The target is a DUF3343 domain-containing protein from a Clostridiaceae bacterium, possibly just one domain of it: MYIAIFQNQNECVKVHSLLTKRGIQSDIIATPRKYLRTGSCSYCLRFHPHNIDRVRQSAKSAGIPILAIYKL

Our starting binder is an antibody Fv: VH: EVQLLESGGGLVQPGGSLRLSCAASGFTFSSHPMSWVRQAPGKGLEWVSAIFPALGLAYYADSVKGRFTISRDNSKNTLYLQMNSLRDEDTAVYYCAKNNLYNGSPPKGDWGQGTLVTVSS VL: DIQMTQSPSSLSASVGDRVTITCQASQDVDVYLNWYQQRPGKAPKLLIFEADRLVTGVPSRFSGSGSGTDFTFTISSLQPEDIATYYCQQLYRVRSTFGQGTKLEIK

Co-folded model of the target and the binder:
Amino acid sequence: MYIAIFQNQNECVKVHSLLTKRGIQSDIIATPRKYLRTGSCSYCLRFHPHNIDRVRQSAKSAGIPILAIYKL
Amino acid sequence: EVQLLESGGGLVQPGGSLRLSCAASGFTFSSHPMSWVRQAPGKGLEWVSAIFPALGLAYYADSVKGRFTISRDNSKNTLYLQMNSLRDEDTAVYYCAKNNLYNGSPPKGDWGQGTLVTVSS
Amino acid sequence: DIQMTQSPSSLSASVGDRVTITCQASQDVDVYLNWYQQRPGKAPKLLIFEADRLVTGVPSRFSGSGSGTDFTFTISSLQPEDIATYYCQQLYRVRSTFGQGTKLEIK
Repeated sequence: MYIAIFQNQNECVKVHSLLTKRGIQSDIIATPRKYLRTGSCSYCLRFHPHNIDRVRQSAKSAGIPILAIYKL
Repeated sequence: EVQLLESGGGLVQPGGSLRLSCAASGFTFSSHPMSWVRQAPGKGLEWVSAIFPALGLAYYADSVKGRFTISRDNSKNTLYLQMNSLRDEDTAVYYCAKNNLYNGSPPKGDWGQGTLVTVSS
Repeated sequence: DIQMTQSPSSLSASVGDRVTITCQASQDVDVYLNWYQQRPGKAPKLLIFEADRLVTGVPSRFSGSGSGTDFTFTISSLQPEDIATYYCQQLYRVRSTFGQGTKLEIK
């Protein structure tokens, strides 16, 4: 599984909502402590690596930058 | 100091409706996820619902989904729980809680005092 | 949903005893586990967040440990005012489920 880090929880939730409308599976989890940093969201978006391009495109279409993507 | 004050509880018949309110102060309400947690008499704590500030996105326990609606009014710093089609098993004290996930500031565990909902014939 | 299982369901101990309560998650919750104290007739009070971090103003006799699925809450020297029910809660998922509780009584 991959996680995408956003600047705030509203952006994380907005991207998750958009993915749901597009039929792309994802969920919202607490950001793993080792990736949590000052000024970043304590929630992140978890998704299957197969969907990485669709996740990037969905965030871009909403004007929401992804700060980082990590492998879990 | 964070303060959460629930109201709107009472006695209601099965199939009835109630709306709970939670007046919030002491933090930027419009930027925080909020939740409802309930406790049936003599029983443990049960998470009921949460609402995020953005887009009104809400989550529900399976036991209440389709019957309860969480909402918020940021202009009044107030959280709501609309409860429809009430059942005997919905009898509980309902607590309003601020989401306590760490985001750069240590949480203080802010809960209201609770409001009692009794569903009985 | 992530199920949280507490052990024991209840216990009695003497003042000064070391008390240990466990909480097991059905899935990995990292460190996102809280411990609450609830005295009769009161709202729950947060004692510990992120498994092992003590809330400001909570007495140092309270501690927590663990990560992943297995968590422990400890009172190093039980005091009379510690009579309460204790709950764990995972906050890894938005559906932040609780353990069933542990009722603590003084002998």

The site spans helical residues such as Gln9, Asn10, Val13, Lys14 and Arg33, strand residues including Ile28 to Ala30 and Tyr43, and the loop residues Thr31, Pro32 and Ser42. Binder residues carry H: or L: for the heavy or light chain, target residues have no prefix, and numbering runs sequentially along each chain.

Every structure and binding effect here comes from computation rather than measurement. We compare each candidate with the template, the best design so far.

## Candidate 1

We begin with L:D30Q + L:D52L. Both aspartates, in CDR-L1 and CDR-L2, graze Arg33, and L:Asp30 also brushes Pro32. This variant probably binds far less strongly. It has no reliable pose, so we can only guess that losing negative charge near Arg33 hurts.

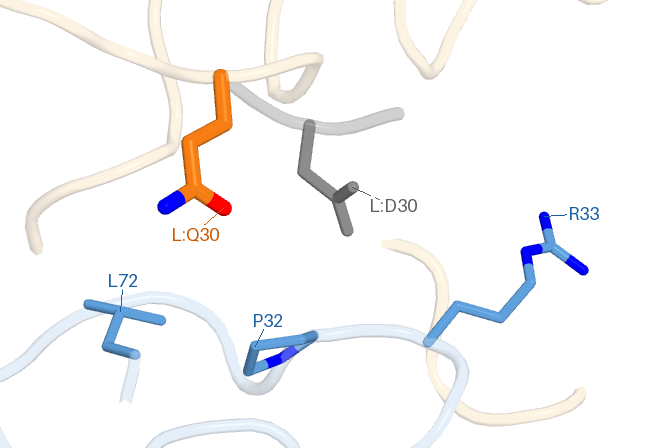
L:D30Q near Pro32, Arg33 and Leu72, with the old side chain gray, the new one orange and target residues blue. In every panel, a dashed line is a polar contact in that particular model; the discussion ignores those that don't recur across predictions.

## Candidate 2

Next comes H:A54V + H:N103D. H:Ala54, in CDR-H2, rests against Asn10 and hydrogen-bonds to it through its own backbone, while H:Asn103, in CDR-H3, skims Ser42. Once these swaps are introduced, the predicted interaction strengthens greatly, and this becomes the template.

The valine loses that bond but reaches both Asn10 and Lys14, and the aspartate grazes Cys41. Elsewhere, L:Asp30 settles against Pro32, and L:Arg53 no longer crowds the like-charged Arg33. Better packing and less repulsion may both contribute, but neither swap can claim the credit alone.

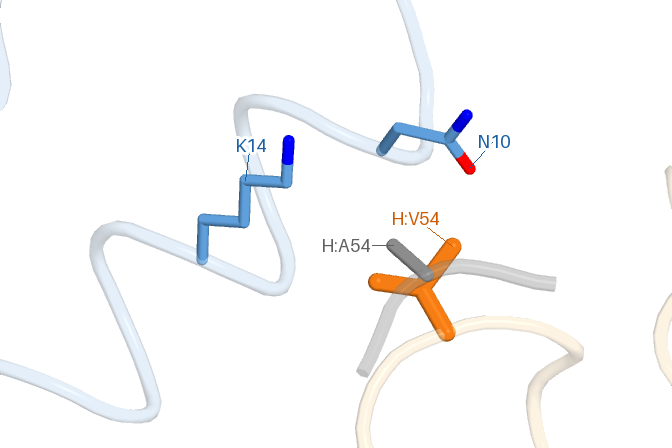
H:A54V beside Asn10 and Lys14.

## Candidate 3

In CDR-H3 we try H:L101E + H:D103N. H:Leu101 lies against Ala30 and Tyr43, and H:Asp103 just reaches Cys41. The change is predicted to decrease affinity sharply.

The asparagine makes a backbone hydrogen bond to Ser42, but the glutamate gives up the leucine's packing and merely brushes Ser42. A charge likely suits this nonpolar patch poorly.

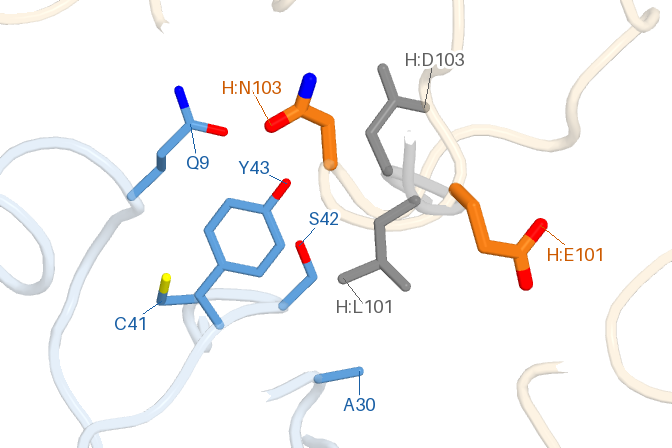
H:L101E + H:D103N with Gln9, Ala30, Cys41, Ser42 and Tyr43.

## Candidate 4

Over in CDR-L1, we make L:V31P + L:Y32H. L:Val31 leans on Arg33, while L:Tyr32 covers Ala30 and Thr31 and hydrogen-bonds to the Thr31 backbone. This variant probably binds much more weakly.

Proline still meets Arg33, but histidine keeps only Ala30, and L:Asp30 loses its contact with Pro32 and its hydrogen bond to the Arg33 backbone. A shorter ring and a constrained backbone may together unsettle the loop.

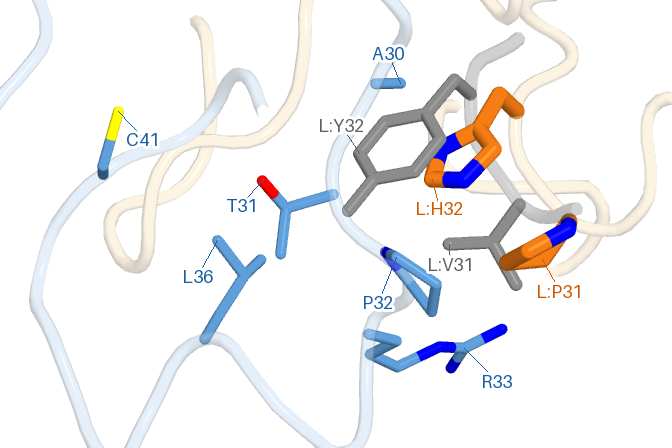
L:V31P + L:Y32H with target residues Ala30 to Arg33, Leu36 and Cys41.

## Candidate 5

Now consider L:L91P + L:Y92L in CDR-L3. L:Leu91 hardly meets Ala30, whereas L:Tyr92 sits against Ile29 and pairs backbone to backbone with Ala30. With these swaps, the modelled interaction weakens greatly.

No trustworthy pose emerges. Proline might distort the neighboring backbone pairing, or leucine might cover Ile29 poorly.

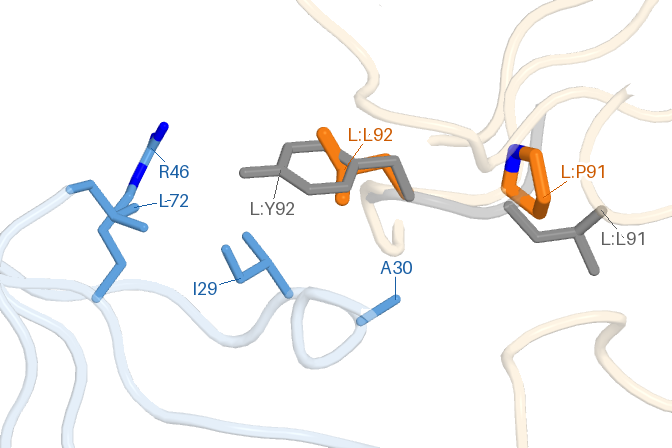
L:L91P + L:Y92L near Ile29, Ala30, Arg46 and Leu72.

## Candidate 6

Back on the heavy chain, we have H:V54G + H:Y102I. H:Val54 contacts Asn10 and Lys14, and H:Tyr102 lightly touches Ser42. Predicted affinity falls steeply.

Glycine only grazes Asn10, and isoleucine finds no lasting partner. Removing the side chain at H:54 plausibly costs packing and loosens the loop, though the tyrosine may matter too.

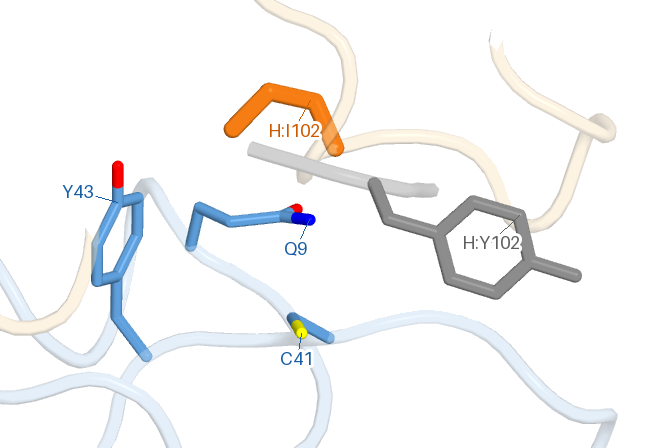
H:Y102I near Gln9, Cys41 and Tyr43, with the old binder superimposed on the new pose.

## Candidate 7

Here the swaps are L:Y32N + L:D52S. The tyrosine lies over Ala30 and Thr31, bonding to the latter's backbone, and the aspartate skims Arg33. The variant probably binds far less strongly.

The pose is too uncertain to read, but asparagine is presumably too short to do the tyrosine's job, and serine removes a charge near Arg33.

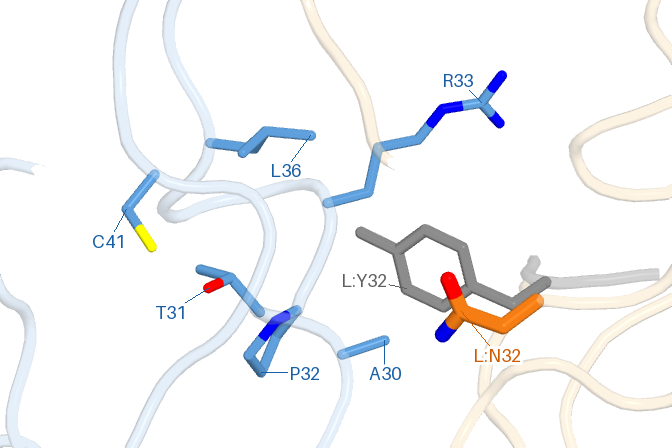
L:Y32N with Ala30 to Arg33, Leu36 and Cys41.

## Candidate 8

We turn to H:S31N + H:V54L. H:Ser31, in CDR-H1, brushes Gln9, and H:Val54 rests on Asn10 and Lys14. Once both are introduced, the predicted interaction weakens.

Asparagine still only brushes Gln9. Leucine keeps Asn10 but loses Lys14, although H:Pro53 now meets Gln9. The longer side chain may fit this helix surface less neatly.

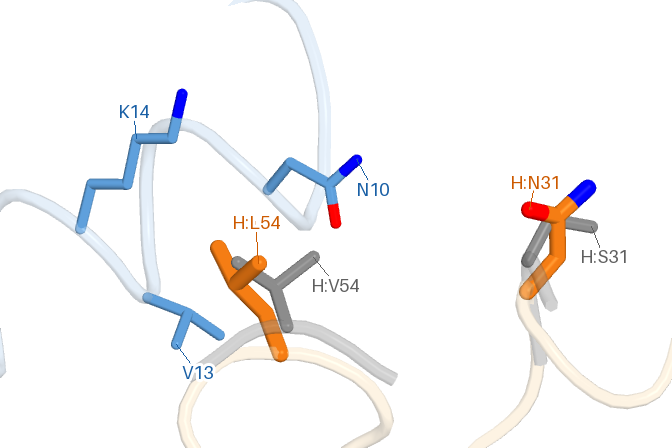
H:S31N + H:V54L with Asn10, Val13 and Lys14.

## Candidate 9

Take H:P33I + H:D103E. H:Pro33, in CDR-H1, sits against Gln9, and H:Asp103 grazes Cys41. The change increases predicted affinity, giving us a new template.

Isoleucine spans Gln9 and Tyr43, while glutamate lightly touches both, along with Ser40 and Cys41. H:Leu55 gains Val13, though H:Leu101 lets go of Ala30. Added nonpolar surface beside Tyr43 is a plausible benefit, but we cannot separate the swaps.

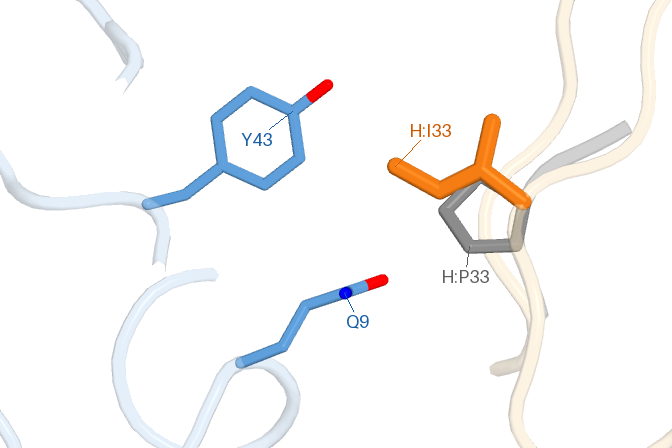
H:P33I beside Gln9 and Tyr43.

## Candidate 10

The pair H:Y59G + L:L91P involves both chains. H:Tyr59, in CDR-H2, skims His16 and Ile28, and L:Leu91 skims Ala30. This variant probably binds much less strongly.

Glycine makes no stable contact, and proline brushes Ala30 and Tyr43. H:Leu101 regains Ala30, but H:Phe52 loses Gln9 and H:Leu55 loses Val13. The replaced residues may support their loops more than their faint contacts suggest.

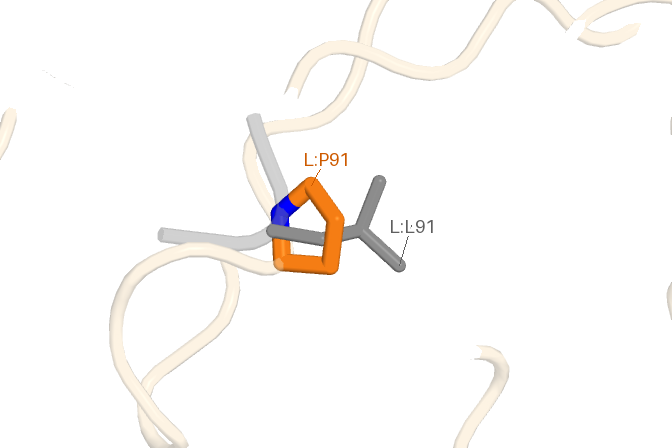
L:L91P, with no target residue near enough to draw.

## Candidate 11

Now we make L:Y32N + L:R93G. The tyrosine contacts Ala30, Thr31 and Cys41 and bonds to the Thr31 backbone, while L:Arg93, in CDR-L3, sits near the like-charged Arg46. With these swaps, the computed interaction weakens.

Asparagine only grazes Ala30, glycine grazes Ile28, and L:Asp30 loses Pro32. The charge clash disappears and L:Asp52 gains a salt bridge to Arg33, but these apparently cannot make up for the missing tyrosine.

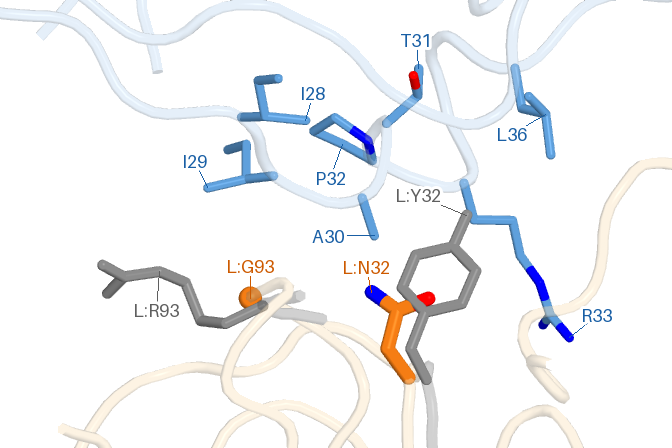
L:Y32N + L:R93G with Ile28 to Arg33 and Leu36.

## Candidate 12

Next is H:N99W + L:V94F. H:Asn99, in CDR-H3, hydrogen-bonds to Tyr43, and L:Val94, in CDR-L3, lightly touches Ile28 and Tyr43. The change decreases predicted affinity.

Phenylalanine lies snugly against Ile28 and Tyr43, whereas tryptophan drops the hydrogen bond and only skims Tyr43. Two large rings may crowd this area, though the contacts do not settle the cause.

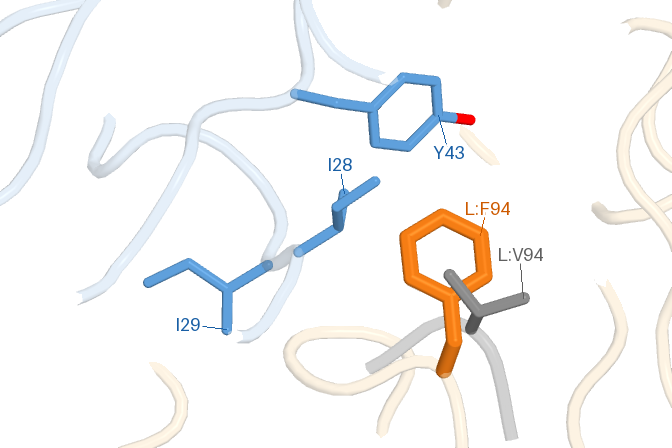
L:V94F with Ile28, Ile29 and Tyr43.

## Candidate 13

Consider L:Y32F + L:Y92W. L:Tyr32 covers Ala30, Thr31 and Cys41 and bonds to the Thr31 backbone, while L:Tyr92 rests on Ile29 and pairs with the Ala30 backbone. The variant probably binds far more weakly.

Yet contacts are plentiful. Phenylalanine covers Ala30 to Pro32, tryptophan keeps the backbone pairing and extends to Pro32 and Leu72, and H:Tyr102 gains a backbone hydrogen bond to Ser42. The Thr31 bond, however, goes with the hydroxyl of L:Tyr32. That loss is a likely culprit, although tryptophan's bulk could contribute.

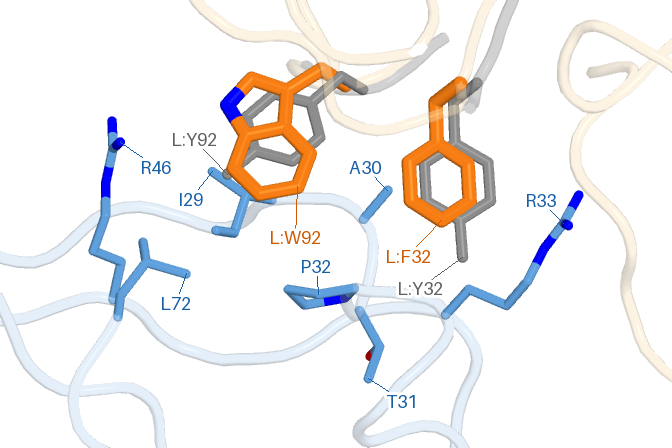
L:Y32F + L:Y92W with Ile29 to Arg33, Arg46 and Leu72.

## Candidate 14

We come to H:I33L + H:N99F. H:Ile33 contacts Gln9 and Tyr43, and H:Asn99 hydrogen-bonds to Tyr43. Once these swaps are introduced, the predicted interaction strengthens, and this becomes the template.

Leucine only brushes Gln9 and Tyr43, and phenylalanine grazes Tyr43 without the hydrogen bond. The gains lie nearby: H:Leu101 settles onto Ala30 and Ser42, and H:Tyr102 forms a backbone hydrogen bond to Ser42. The pair may work indirectly, by seating CDR-H3 better.

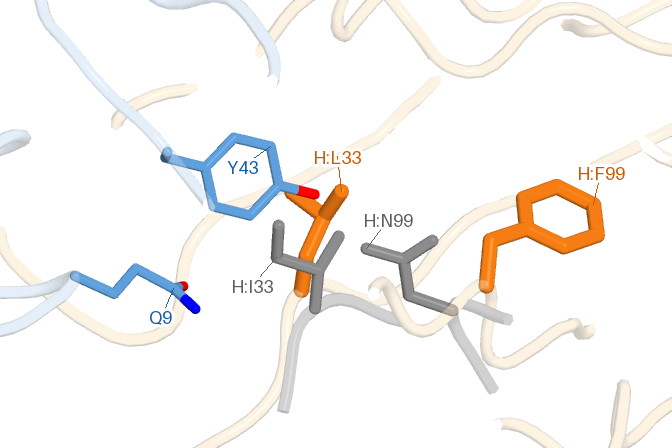
H:I33L + H:N99F beside Gln9 and Tyr43.

## Candidate 15

Here we try H:V54A + H:E103N. The valine now rests on Asn10 and Val13, and the glutamate on Ser42. Predicted affinity is essentially unaltered, so the template stays.

Alanine keeps the valine's partners, and asparagine hydrogen-bonds to the Ser40 backbone. Both starting residues seem adequate in this setting, unless the swaps offset each other.

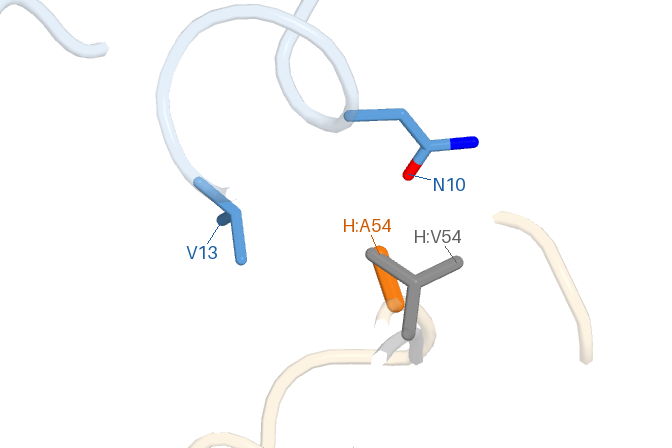
H:V54A beside Asn10 and Val13.

## What this target wants

The best design is candidate 14: VH: EVQLLESGGGLVQPGGSLRLSCAASGFTFSSHLMSWVRQAPGKGLEWVSAIFPVLGLAYYADSVKGRFTISRDNSKNTLYLQMNSLRDEDTAVYYCAKFNLYEGSPPKGDWGQGTLVTVSS VL: DIQMTQSPSSLSASVGDRVTITCQASQDVDVYLNWYQQRPGKAPKLLIFEADRLVTGVPSRFSGSGSGTDFTFTISSLQPEDIATYYCQQLYRVRSTFGQGTKLEIK

It carries H:P33L + H:A54V + H:N99F + H:N103E, with the light chain unchanged. Its modelled pose is confident, and it is predicted to bind far more strongly than the start.

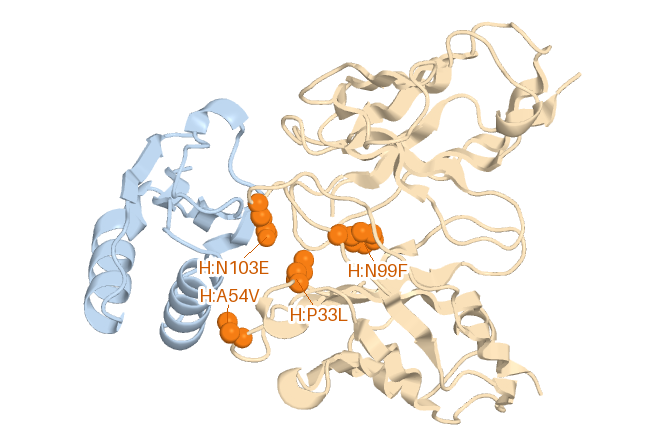
The final complex, with the target pale blue, the binder pale orange and side chains that differ from the start as orange spheres.

Since swaps always come in pairs, preferences at single positions are inferences. The predictions favor a nonpolar CDR-H2, with H:Phe52, H:Leu55 and H:Leu57 around Val13, and a compact valine or alanine at H:54. They favor leucine at H:101 against Ala30, Ser42 and Tyr43, perhaps supported by leucine at H:33 and phenylalanine at H:99. H:103 appears tolerant of different polar side chains.

On the light chain, they favor keeping L:Tyr32 with its bond to the Thr31 backbone, L:Tyr92 paired with Ala30, and acidic residues around Arg33, including L:Glu50 with its salt bridge.

They argue against charge at H:101, glycine at H:54 or H:59, proline at L:31 or L:91, and any tested replacement of L:Tyr32. Nor do they reward bulk simply because it touches more of the target.